Engineer: The target is the SCP2 sterol-binding domain-containing protein from Hydrogenobacter thermophilus.

Target sequence: MKASTDDFLRELKLIAHHMEEAYRSKLESITSPLLLVIRLPDGTDARFVISKRGIKLYQEEQDIPQKIFITYRDFMRVLEKPSRALRYIFEGKIKVVGDYRILMKIFENTL

Starting nanobody, numbered sequentially: DVQLQASGGGSVQAGGSLRLSCVASQNISRFFFMGWYRQVPGSQRERVALISSDETSYAGSVEGRFTISRDNAKNSIYLQMNNLKPEDSAVYYCRARSGRSYWGQGTQVTVSS

Computed backbone of the complex, before any changes:
């Protein structure tokens, strides 16, 4: 299968919807939005804003200082086993920009 | 581990219909989504249809002709394929997605002119 950017985005949107339902109360406690940047296998990026309003596609007029960069493959491995997130940060598979303590609190709560 | 069993393939004349079934060994509500993919020899698998709790998505080439559905009580998803065309001939695979992908064995669909 030659997967298009659209195919990967469709999968990620379905995952985002599931995560909104599973983590509604934790999302509502977020005080600062987070930009999740996922490098797709075709070399383009998918960008989602994680906030108390949910997990939505990024609109470029927003300035979001808290950022996470991860490949699609590594993102899926973290979804399978969330404890991988801290190891992947140390290994450089996850790049974190902004106040890491806010980001680590979010990861702790989802683990 | 998760096992997926796809069935319902067969041979049909163009314009005909088939219904595919996929049964999971676990409760399907645990997956982010499930879906159907198809593959012809020498090509990669392509998405046909995806289904989550409330949403469906279709490849443009099958939209309006194929319908994906799910039955949580039977841990199953289905693909109703109407108005079949020779280009729909392929091995169809069921997929379930959590943090990991699970794939069923394929079921052959052959559509004759």
């Amino acid at each position: 299968m030659k997967a298009s950017t659209d195919d990967f985005l469709r999968e990620l949107k379905l995952i985002a919807h599931h995560m909104e339902e599973a983590y509604r109360s934790k999302l509502e406690s977020i005080t600062s939005p987070l930009l999740l940047v996922i490098r797709l296998p075709d070399g383009t990026d998918a960008r989602f804003v994680i906030s108390k309003r949910g997990i939505k596609l990024y609109q470029e007029e927003q300035d979001i200082p808290q950022k996470i960069f991860i490949t699609y493959r590594d993102f899926m491995r973290v979804l399978e086993k969330p404890s991988r997130a801290l190891r992947y940060i140390f290994e450089g598979k996850i790049k974190v920009v902004g106040d890491y303590r806010i980001l680590m609190k979010i990861f702790e709560n989802t683990l | 581990d998760v096992q997926l069993q796809a069935s319902g393939g067969g041979s049909v004349q163009a314009g005909g219909s088939l219904r595919l079934s996929c049964v999971a060994s676990q409760n399907i509500s645990r997956f982010f989504f499930m879906g159907w993919y198809r593959q012809v020899p020498g090509s990669q698998r392509e998405r046909v249809a995806l289904i989550s709790s409330d949403e469906t998505s279709y490849a443009g080439s099958v939209e309006g002709r194929f319908t994906i559905s799910r039955d949580n009580a039977k841990n199953s998803i289905y693909l109703q394929m109407n108005n079949l065309k020779p280009e729909d001939s392929a091995v169809y695979y069921c997929r379930a997605r959590s943090g990991r992908s699970y794939w069923g064995q394929g079921t052959q669909v052959t559509v004759s002119s």

All structures and binding effects here are computed, with none measured.

What does swapping the binder's Phe31 to Leu in CDR1 do?

Analyst: Predicted binding is about the same, so the starting design remains the incumbent. Phe31 only grazes the target's His18, while Leu31 hydrogen-bonds to it through the backbone. The binder's Ser52 also gains a hydrogen bond to the backbone of target Leu14, with no net benefit.

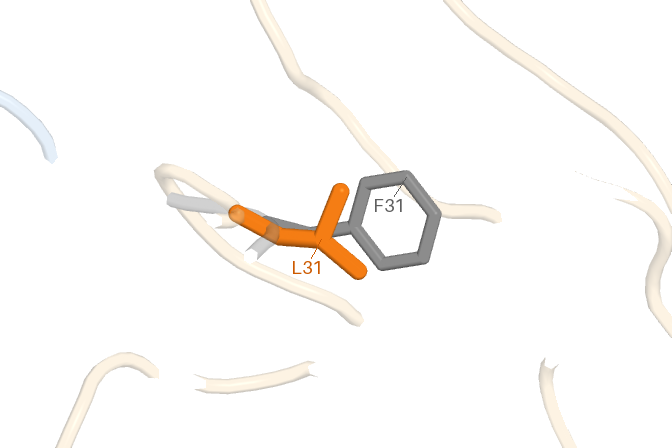
Phe31 to Leu, with the old side chain gray and the new one orange; target residues, blue in these close-ups, are too distant to appear here. Dashes in these pictures mark polar contacts in a single prediction; the description keeps to bonds found in a majority of the models.

Engineer: And Glu55 to Leu, in CDR2?

Analyst: That is expected to enhance affinity, and it becomes the incumbent. Glu55 hardly reaches the target's Leu14, whereas Leu55 rests against both Leu14 and His17. A hydrophobic side chain probably covers this patch of helix better than a charged one.

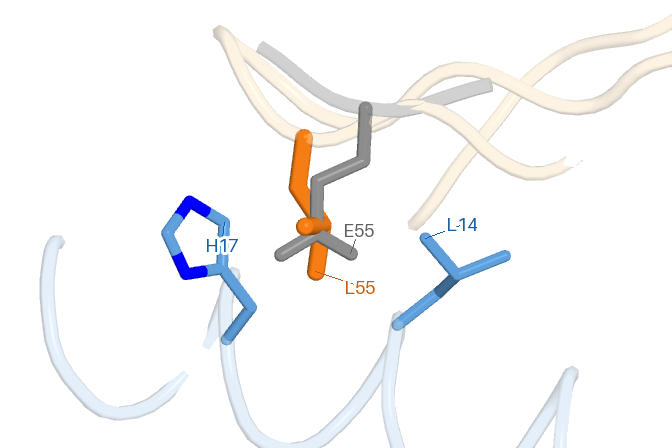
Glu55 to Leu, with target Leu14 and His17.

Engineer: What about Arg30 to Asn in CDR1, together with Leu55 to Tyr?

Analyst: Predicted binding is far weaker, and both swaps are dropped. Neither residue at 30 holds a steady contact. Tyr55 touches and hydrogen-bonds to the target's His17 but gives up Leu14. The binder's Phe32 also loses target Met19, and its Ser52 stops nestling against Leu14. The ring may fit poorly, though this design can't separate the swaps.

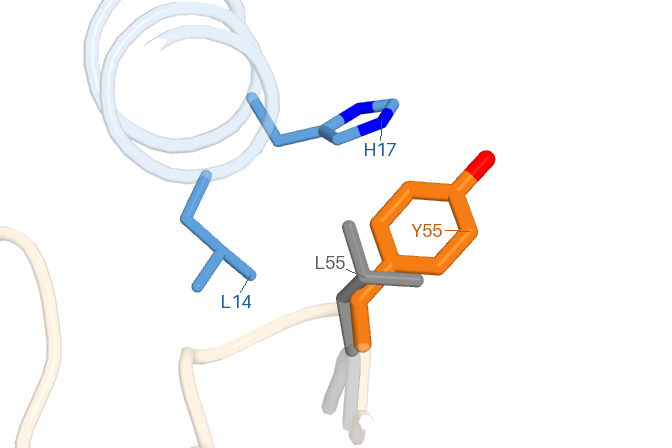
Leu55 to Tyr, with target Leu14 and His17.

Engineer: How does Leu55 to Phe fare alone?

Analyst: It is expected to reduce affinity sharply, so Leu55 stays. Phe55 still meets the target's Leu14 and His17, so the contacts don't explain the loss. A rigid aromatic ring may be the wrong shape here.

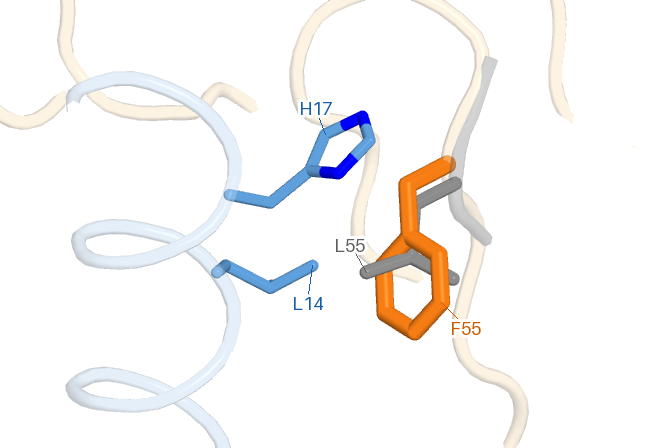
Leu55 to Phe, with target Leu14 and His17.

Engineer: And Leu55 to Met?

Analyst: Predicted binding is essentially unchanged, and the incumbent stands. Met55 lies against the same target residues, Leu14 and His17. Being hydrophobic, flexible and close to leucine in size, it seems to do the same job.

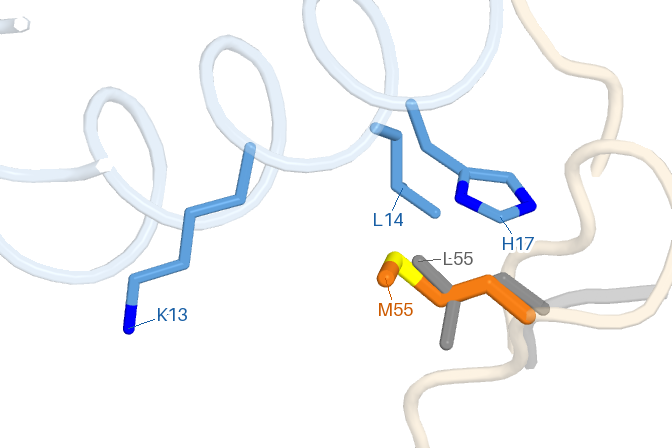
Leu55 to Met, with target Lys13, Leu14 and His17.

Engineer: What happens with Phe33 to Leu, in CDR1?

Analyst: Predicted binding is weaker, so Phe33 is kept. Its ring spans the target's Glu11, Leu14 and Ile15, and the smaller leucine misses Leu14. Elsewhere, the binder's Arg30 gains a salt bridge to target Glu80, and its Arg97 gains one to Glu11 plus a hydrogen bond to Tyr72. These apparently can't make up for the lost hydrophobic coverage.

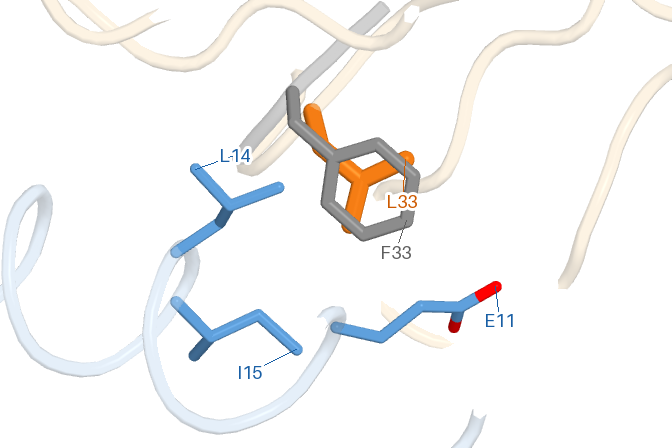
Phe33 to Leu, with target Glu11, Leu14 and Ile15.

Engineer: What about Leu55 to Pro?

Analyst: This swap is expected to reduce affinity and isn't kept. Pro55 has no lasting contact with the target, leaving Leu14 and His17 behind. The binder's Ser52 stops leaning on Leu14, and its Asp54 loses both a hydrogen bond to His17 and an unfavorable closeness to target Glu21. Proline's constrained backbone may reshape CDR2.

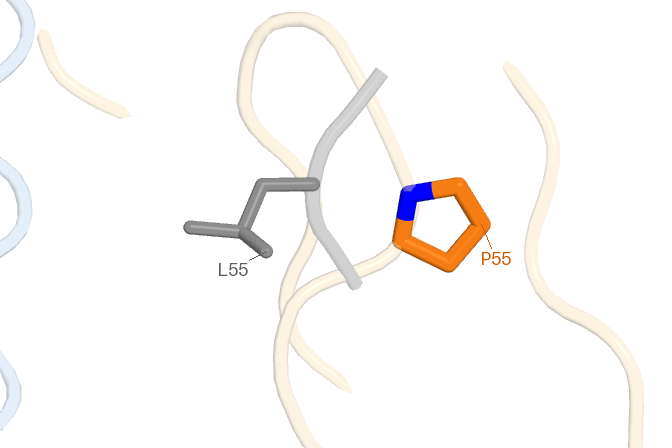
Leu55 to Pro, with the old binder laid onto the new pose and no target residue close enough to draw.

Engineer: And Leu55 to Asp?

Analyst: Much weaker binding is predicted, so the incumbent holds. Asp55 still touches the target's Leu14 but loses His17. A short, charged side chain is probably costly to bury against leucine, which fits the earlier gain from replacing Glu55.

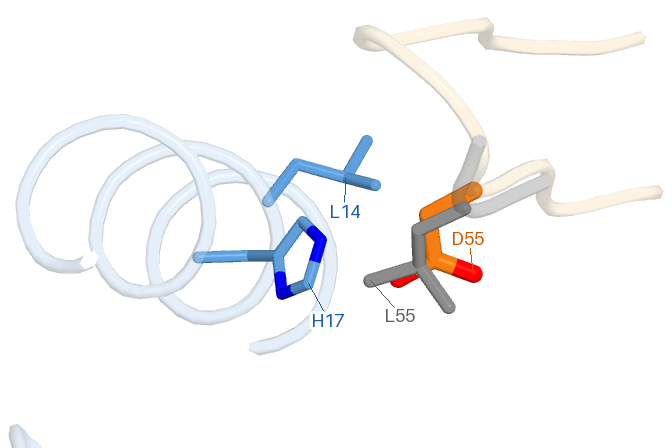
Leu55 to Asp, with target Leu14 and His17.

Engineer: What does Phe31 to Leu do alongside Ser98 to Thr in CDR3?

Analyst: Predicted binding is stronger, and both swaps enter the incumbent. Leu31 again trades a glancing touch on the target's His18 for a backbone hydrogen bond. Neither Ser98 nor Thr98 makes a steady contact here, and the binder's Arg47 loses its salt bridge to target Asp7, so the contacts offer no clear explanation. Leu31 alone was neutral in an earlier background, but Thr98 isn't tested alone, so the credit belongs to the pair.

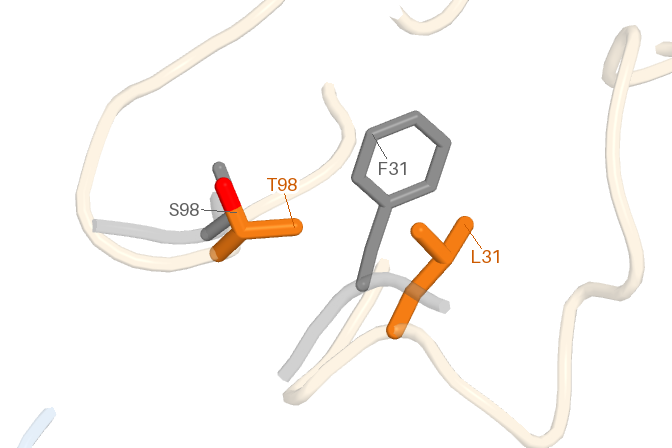
Phe31 to Leu and Ser98 to Thr, with no target residue close enough to draw.

Engineer: How about Phe32 to Leu, in CDR1?

Analyst: No real change in affinity is expected, and Phe32 stays. Its ring sits against the target's Ile15, His18, Met19 and Leu79, while leucine keeps only Ile15 and His18. Meanwhile the binder's Tyr37 picks up target Met1, and its Arg47 regains the salt bridge to Asp7. Those gains may offset the loss, or leucine may simply be large enough.

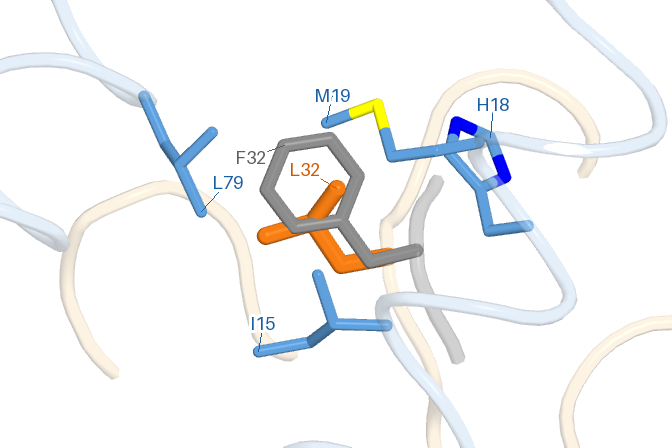
Phe32 to Leu, with target Ile15, His18, Met19 and Leu79.

Engineer: What about Ser52 to Tyr in CDR2, with Arg95 to Gln in CDR3?

Analyst: Together they are expected to reduce affinity greatly, and neither is kept. The model finds no reliable placement for this binder. In the incumbent, Ser52 tucks against the target's Leu14 and hydrogen-bonds to its backbone, while Arg95 forms a salt bridge with target Glu11. Tyrosine may be too bulky, and glutamine lacks the charge, but either or both could be responsible.

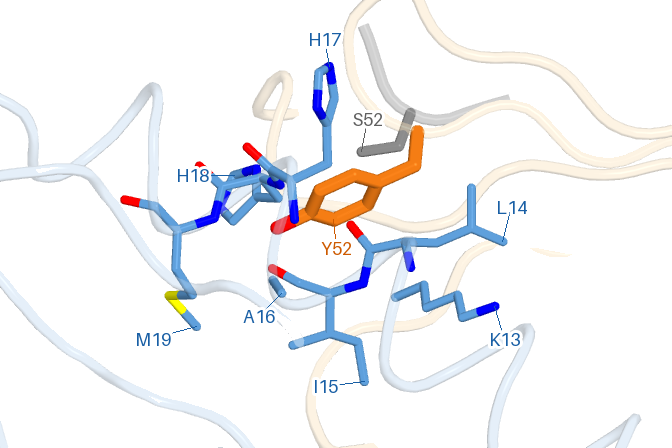
Ser52 to Tyr, with the variant laid onto the earlier pose and target residues Lys13 through Met19 drawn.

Engineer: And Ser57 to Asp, in CDR2?

Analyst: Stronger binding is predicted, making this the new incumbent. Ser57 only brushes the target's Arg10, whereas Asp57 lies against it and forms a salt bridge. The binder's Arg47 also recovers its bridge to target Asp7. Opposite charges likely explain the gain, especially since Arg10 has the positive Arg47 nearby in the starting design.

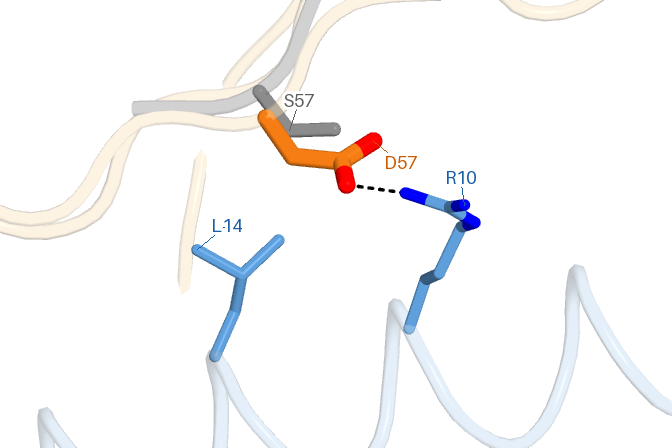
Ser57 to Asp, with target Arg10 and Leu14.

Engineer: What does Asp57 to Phe do?

Analyst: Predicted binding is weaker, so Asp57 remains. Phe57 touches the target's Arg10 and reaches Leu14 too, but the salt bridge is gone. At this position, pairing the charge appears to matter more than added hydrophobic contact.

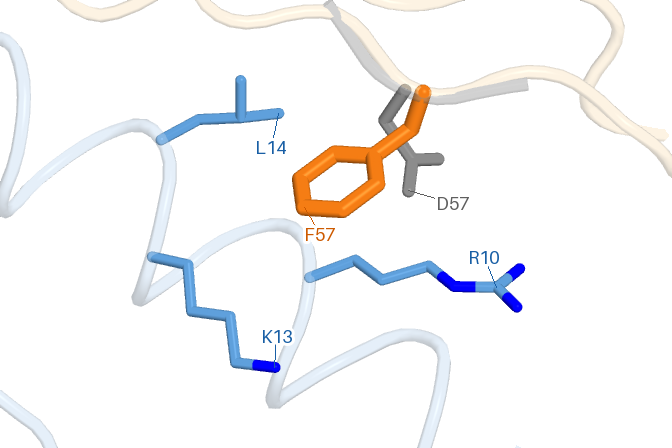
Asp57 to Phe, with target Arg10, Lys13 and Leu14.

Engineer: And Gly99 to Asp, in CDR3?

Analyst: A large drop in affinity is expected, and the swap is set aside. Gly99 hydrogen-bonds through its backbone to the target's Glu80. With Asp99, the binder adopts a different pose, and that residue meets the target's Tyr100 instead. Aspartate may repel Glu80, or the loop may need glycine's flexibility.

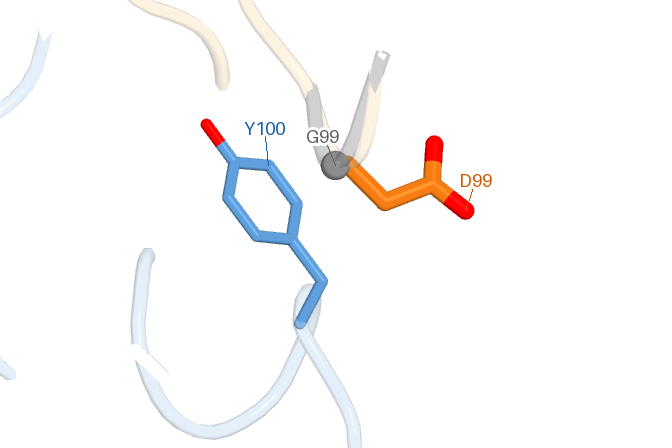
Gly99 to Asp, with the old binder laid onto the new pose and target Tyr100 drawn.

Engineer: How does Phe33 to Asn fare?

Analyst: Predicted binding is far weaker, so the incumbent is unchanged. Phe33 covers the target's Glu11, Leu14 and Ile15, and with asparagine no convincing complex emerges. Taken with the milder loss for leucine, this suggests the position needs both size and hydrophobicity.

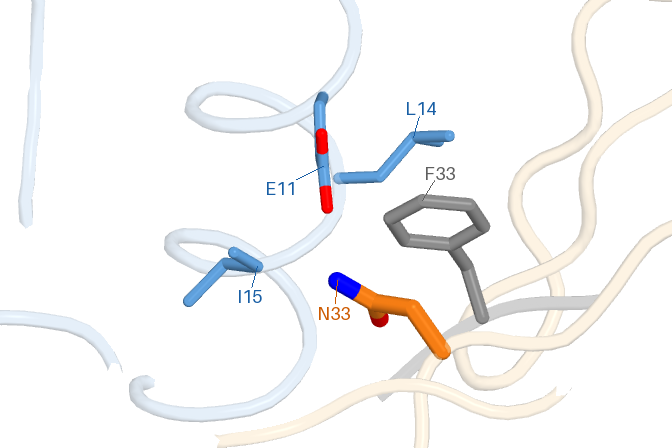
Phe33 to Asn, with target Glu11, Leu14 and Ile15.

Engineer: What about Phe32 to Ala?

Analyst: It is expected to reduce affinity severely, and Phe32 is retained. The binder's placement becomes uncertain without the ring against the target's Ile15, His18, Met19 and Leu79. Leucine was tolerated, so alanine is probably too small to fill that hydrophobic space.

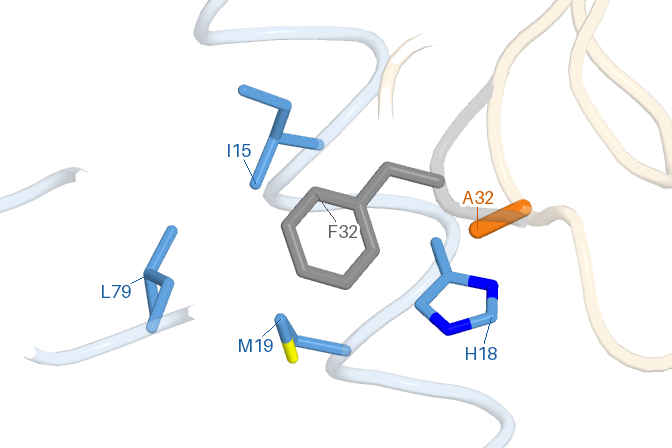
Phe32 to Ala, with the variant laid onto the earlier pose and target Ile15, His18, Met19 and Leu79 drawn.

Engineer: Which design is best overall?

Analyst: The incumbent carrying Phe31 to Leu, Glu55 to Leu, Ser57 to Asp and Ser98 to Thr. Its predicted binding is far stronger than the starting design's, and its interface is modelled with confidence.

Final sequence: DVQLQASGGGSVQAGGSLRLSCVASQNISRLFFMGWYRQVPGSQRERVALISSDLTDYAGSVEGRFTISRDNAKNSIYLQMNNLKPEDSAVYYCRARTGRSYWGQGTQVTVSS

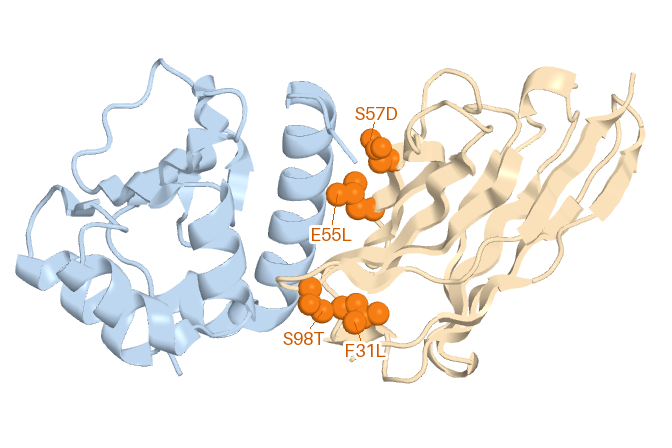
The whole final complex, with the target pale blue, the binder pale orange and the side chains that differ from the start as orange spheres.

Engineer: What does this target want from a binder?

Analyst: The predictions favor hydrophobic coverage of the target helix around Leu14, Ile15, His17 and His18. On the binder, that means phenylalanine at 33, phenylalanine or leucine at 32, and leucine or methionine at 55.

Around that patch they favor matched charges, most clearly binder Asp57 against target Arg10. The best model also pairs binder Arg95 with Glu11 and Arg47 with Asp6 and Asp7, while binder Ser52 bonds to Leu14's backbone, though no design isolates these. Binder Thr98 and the Gly99 backbone both hydrogen-bond to target Glu80 there, and Leu31 with Thr98 is favored as a pair.

The predictions argue against aromatic rings, proline or acidic side chains at 55, alanine at 32, leucine or especially asparagine at 33, phenylalanine at 57, aspartate at 99, and Tyr52 combined with Gln95.